A nanobody against an archaeal phosphoesterase

The target is a calcineurin-like phosphoesterase domain-containing protein from Candidatus Woesearchaeota, possibly just one domain of it.

Target sequence: MKLVAFVDLHADGRRLKQLRMLVQREKPSLLLCAGDISVFEQGLGEMLFAINQMGKAVIVHGNHESEERMADLAGFFEDISFVHNGFIVHENVAIVGHGGGGFDTRDRSFERTGKKLHRALAKHKGKSIFIMHAPPYGTALDAIMDGHRGSKSYREFIEKAQPDLAICGHFHEHAGKEDRIGKTRVINPGPRGMVIEL

Starting nanobody: EVQLVESGGGLVQPGGSLRLSCTASGMFSIILKMGWYRQAPGNQRELAATITFGGRTNYADSVKGRFTISRDKNTVYLQMNSLKPEDTAVYYCHLAALIPGLGLEHYWGQGTQVTVSS

The site comprises the target's helical residues G45, E46, F49, R69, D72, L73, G75 and F76, and its loop residues F77, E78 and D79. Numbering runs sequentially along each chain, without an antibody scheme. Every structure and binding effect here comes from computer prediction, not measurement. Mutations are always in the nanobody, and each design is compared with the working design, the best so far, which stays unless it is beaten.

1. L32S changes a CDR1 leucine that rests against the target's F76 and F77. What is your verdict: a help, a hindrance, or neither? A large hindrance, the prediction says. No reliable binding arrangement emerges, probably because a small, polar serine cannot cover two aromatic rings.

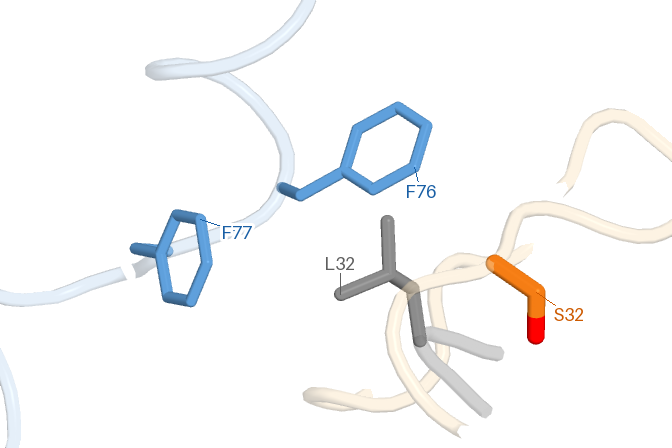
L32S beside the target's F76 and F77, with the old side chain gray, the new one orange and target residues blue. These views use one predicted model apiece and draw its polar contacts as dashes; a bond that most other predictions lack is treated as absent in the text.

2. In S29R/L98I/H106I, CDR1 loses a serine hydrogen-bonded to the target's E46, while CDR3 loses a leucine lying against G45 and E46 and a histidine that grazes F76. Is predicted binding diminished? Yes, greatly. The model cannot place this nanobody with confidence, and we cannot tell which mutation is responsible.

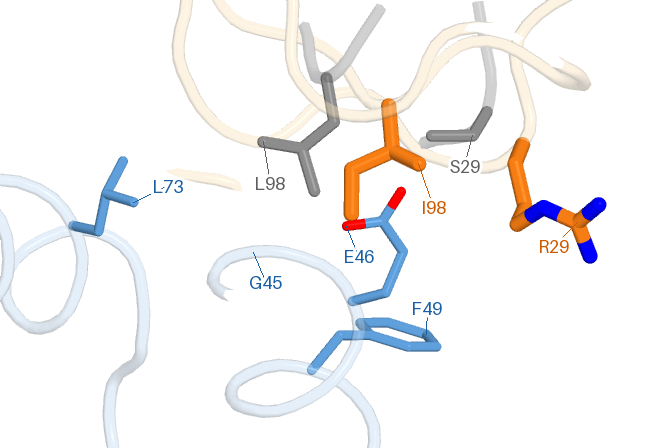
S29R and L98I near the target's G45, E46, F49 and L73.

3. I30V/L32V/L104G shortens three side chains: I30 touches the target's E46 and F49, L32 its F76 and F77, and CDR3's L104 its L73 and F76. I claim this makes a better binder; do you agree? You should disagree, for it is predicted to bind worse. Its placement is uncertain, and the combined loss of nonpolar surface is a plausible cause.

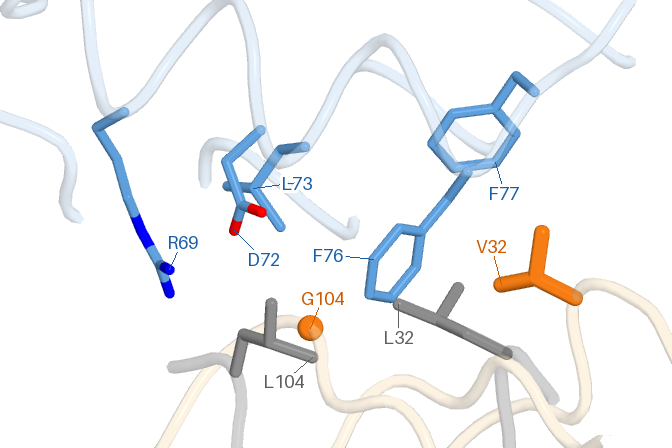
L32V and L104G with the target's R69, D72, L73, F76 and F77.

4. A96I/L102F/L104Q lies wholly in CDR3, where A96 meets the target's F76, L102 brushes R69, and L104 covers L73 and F76. Does it make the nanobody stickier? No, far less sticky in the model, which finds no convincing complex. Crowding at 96 or polarity at 104 could be to blame, but this design cannot separate the three mutations.

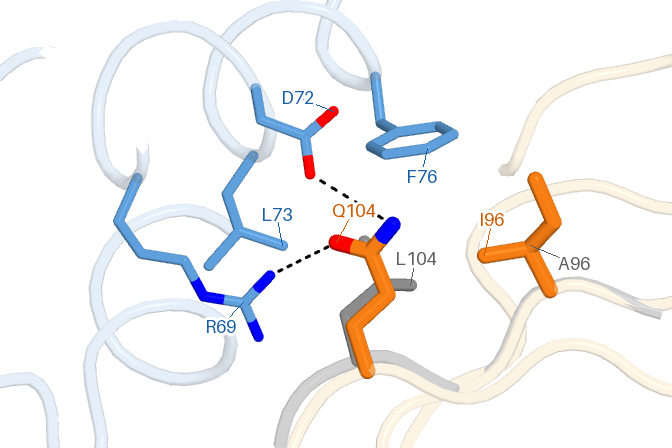
A96I and L104Q with the target's R69, D72, L73 and F76.

5. T52R/F53V/R56K reworks CDR2. T52 has no steady contact, F53 lies against the target's F49 and F77, and R56 forms a salt bridge with E78. Help, hindrance, or neither? A predicted help, and all three enter the working design. R52 now hydrogen-bonds to the backbone of G75 and leans on F76, while V53 and K56 keep their predecessors' partners. The arginine's reach may explain the gain, though it is not tested alone.

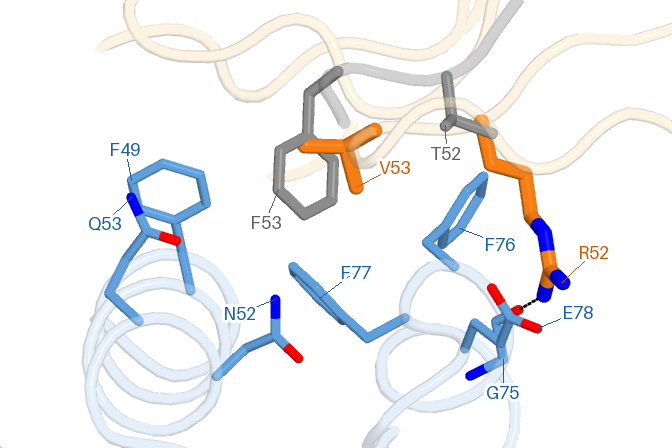
T52R and F53V among target residues including F49, G75, F76, F77 and E78.

6. E105Q neutralizes a CDR3 glutamate that has no lasting contact with the target. Is binding diminished? No, it is predicted to be enhanced, and Q105 joins the working design. The glutamine makes no steady contact either, so contacts do not explain this. Perhaps shedding a negative charge helps near an acidic site.

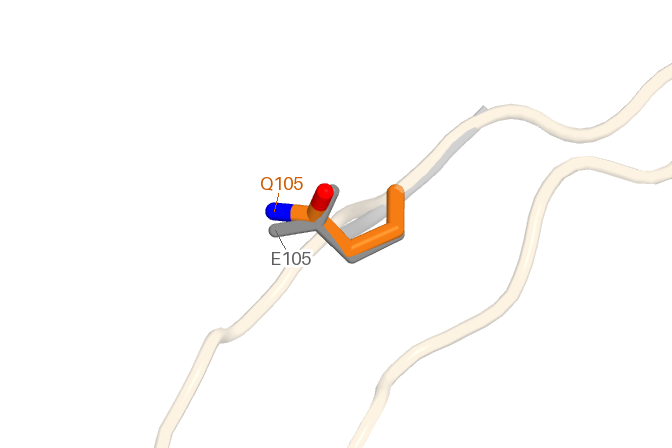
E105Q, with no target residue close enough to be drawn.

7. R52T/K56R/L104I replaces the arginine on the target's G75 and F76, the lysine paired with E78, and the leucine on L73 and F76. Suppose I call this a better binder: agree or disagree? Disagree; it is computed to bind far worse. R56 hydrogen-bonds to G75 and, through backbone, to E78, but forms no salt bridge. T52 only skims F76, and I104 keeps L73 alone. Uncovering F76 from two sides may be the main cost.

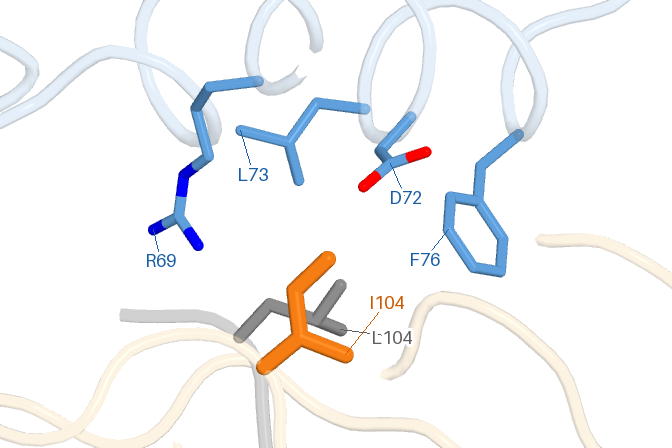
L104I with the target's R69, D72, L73 and F76.

8. L98N puts an amide in place of the CDR3 leucine on the target's G45 and E46. Is the nanobody stickier? No, it is predicted to be much less sticky, with no dependable fit. Glycine leaves an exposed patch of helix, which leucine probably covers better than a shorter, polar group can.

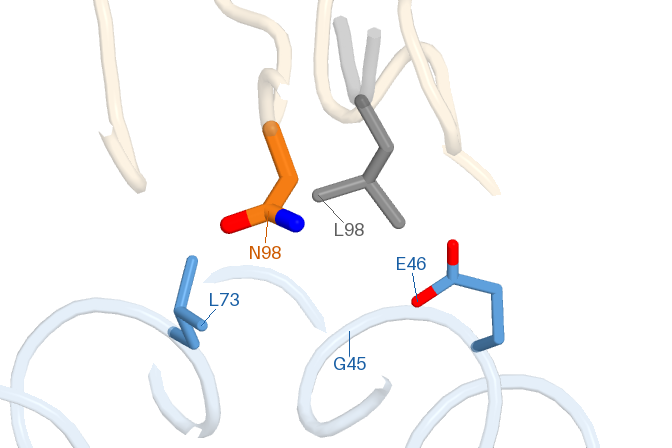
L98N near the target's G45, E46 and L73.

9. V53N alters the CDR2 valine that nestles against the target's F49 and F77. How would you judge it: helpful, harmful, or neither? Harmful, by the prediction. Asparagine loses F77 and scarcely reaches F49, suggesting that these rings prefer a nonpolar neighbor.

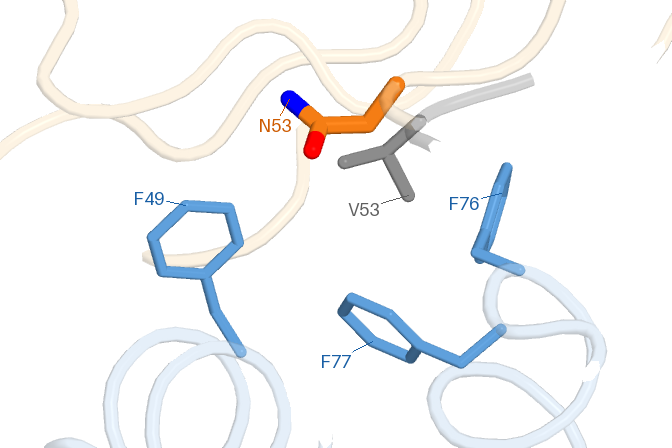
V53N beside the target's F49, F76 and F77.

10. H106R changes a CDR3 histidine that has no steady contact in the working design. Does predicted binding suffer? No, it improves, and we keep R106. The arginine forms a salt bridge with the target's D72, likely because it has both the length and the dependable positive charge that histidine lacks.

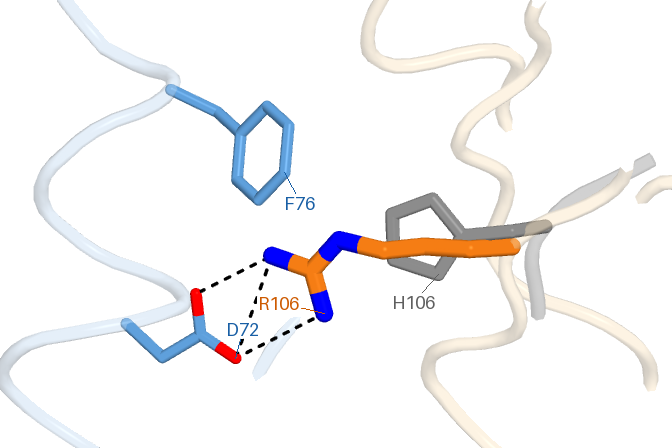
H106R with the target's D72 and F76.

11. K56F swaps the CDR2 lysine, which lies along the target's E78 and pairs with its charge, for an aromatic ring. Would you agree that this binds better? The model agrees, and F56 enters the working design. The ring still lies against E78, and the nanobody's R52 takes over the salt bridge. Removing a competing positive charge may free that arginine to do so.

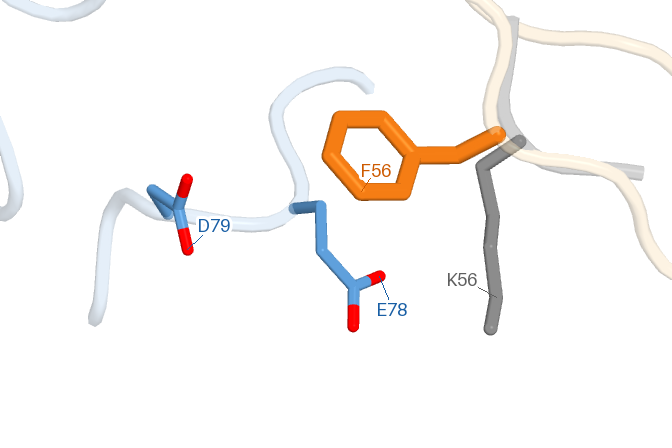
K56F beside the target's E78 and D79.

12. L32W enlarges the CDR1 leucine that sits on the target's F76 and F77. Does this make the nanobody stickier? No, far less sticky by calculation, and no trustworthy complex appears. Since serine also fares badly here, the space seems to suit a medium-sized nonpolar side chain.

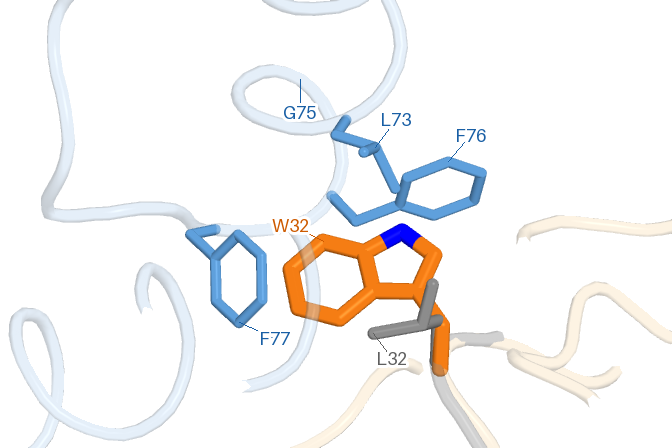
L32W, laid onto the earlier design's pose, with the target's L73, G75, F76 and F77.

13. F56R restores the original arginine where phenylalanine now lies against the target's E78. Your verdict: help, hindrance, or neither? A predicted hindrance. R56 touches E78 and forms a salt bridge with it, but the nanobody's R52 loses its own. This supports the idea that two positive neighbors compete for one acid.

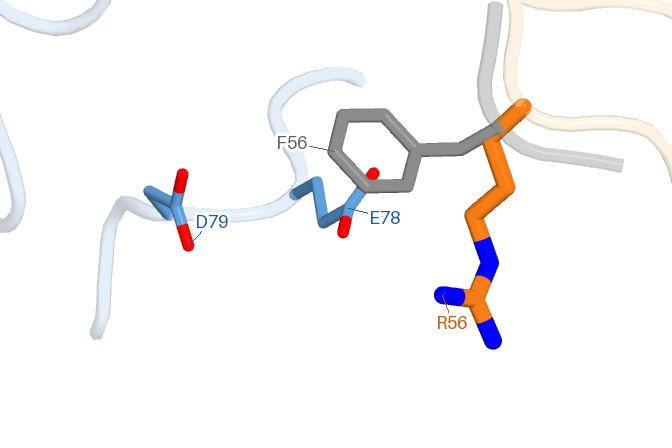
F56R beside the target's E78 and D79.

14. K33R/R52K/V53A changes CDR1's lysine on the target's F76, the arginine engaging G75, F76 and E78, and the valine on F49 and F77. Is binding diminished? Yes, in the prediction it is. R33 and K52 preserve the old contacts, whereas A53 loses F77 and hardly meets F49. That makes alanine the likeliest cause, without clearing the other two.

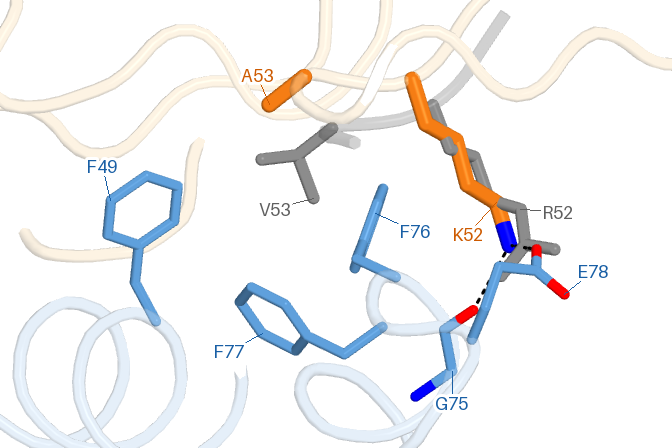
R52K and V53A with the target's F49, G75, F76, F77 and E78.

15. L98F sets a ring where CDR3's leucine meets the target's G45 and E46. I claim a better binder; are you with me? The prediction is against me: it binds far worse, and its position on the target is uncertain. Taken with asparagine's result, this suggests that shape matters here as well as nonpolar character.

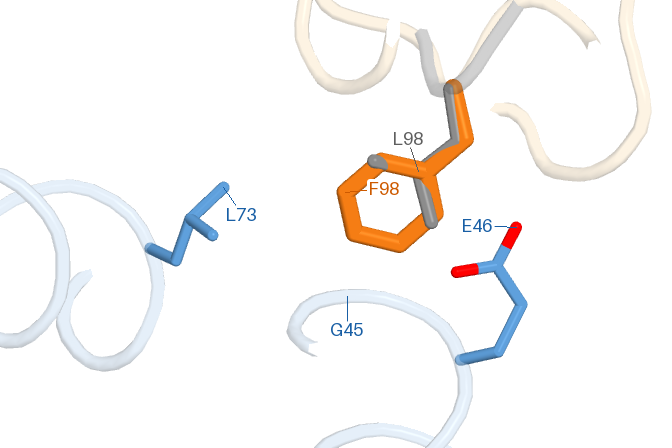
L98F near the target's G45, E46 and L73.

16. A96V adds two methyl groups to the CDR3 alanine touching the target's F76. Is the nanobody stickier for it? No, it is predicted to be far less sticky. Valine still touches F76, so the contacts do not explain the drop. There may be no room for branching, which would also fit the earlier design containing isoleucine here.

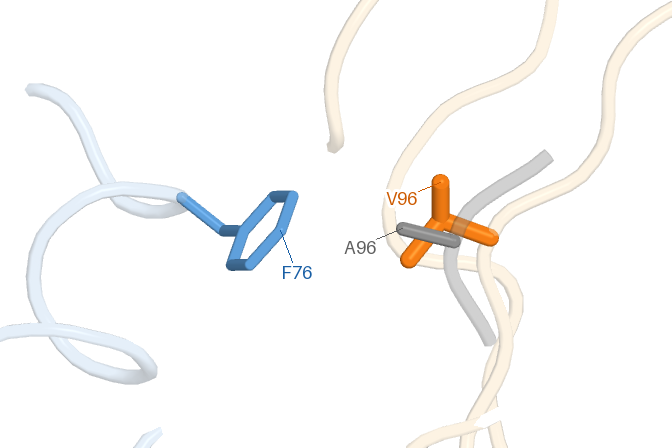
A96V beside the target's F76.

The best overall is design 11, which carries T52R/F53V/R56F/E105Q/H106R relative to the start. It is predicted to bind far better than the starting nanobody, with a confidently modelled interface.

Final sequence: EVQLVESGGGLVQPGGSLRLSCTASGMFSIILKMGWYRQAPGNQRELAATIRVGGFTNYADSVKGRFTISRDKNTVYLQMNSLKPEDTAVYYCHLAALIPGLGLQRYWGQGTQVTVSS

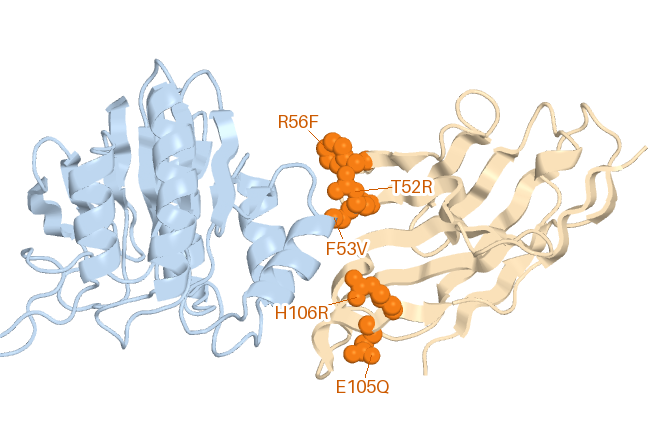
The whole final complex, with the target pale blue, the nanobody pale orange and side chains that differ from the start as orange spheres.

So what does this target want? The predictions favor a closely fitted nonpolar cover over its F49, L73, F76 and F77. On the nanobody, that means leucine at 32, a small alanine at 96 and a hydrophobic residue such as valine at 53, with another leucine at 98 over the target's G45 and E46. The nanobody's S29, I30, K33 and L104 also contribute contacts, though none is mutated alone.

Around that core, the predictions favor one positive partner each for two of the target's acids: the nanobody's R106 for D72, and its R52 for E78, with R52 also reaching the backbone of G75. They prefer phenylalanine at 56 and a neutral glutamine at 105. They disfavor polar replacements at 32, 53 and 98, extra bulk at 32, 96 and 98, and a second positive charge at 56 competing for E78.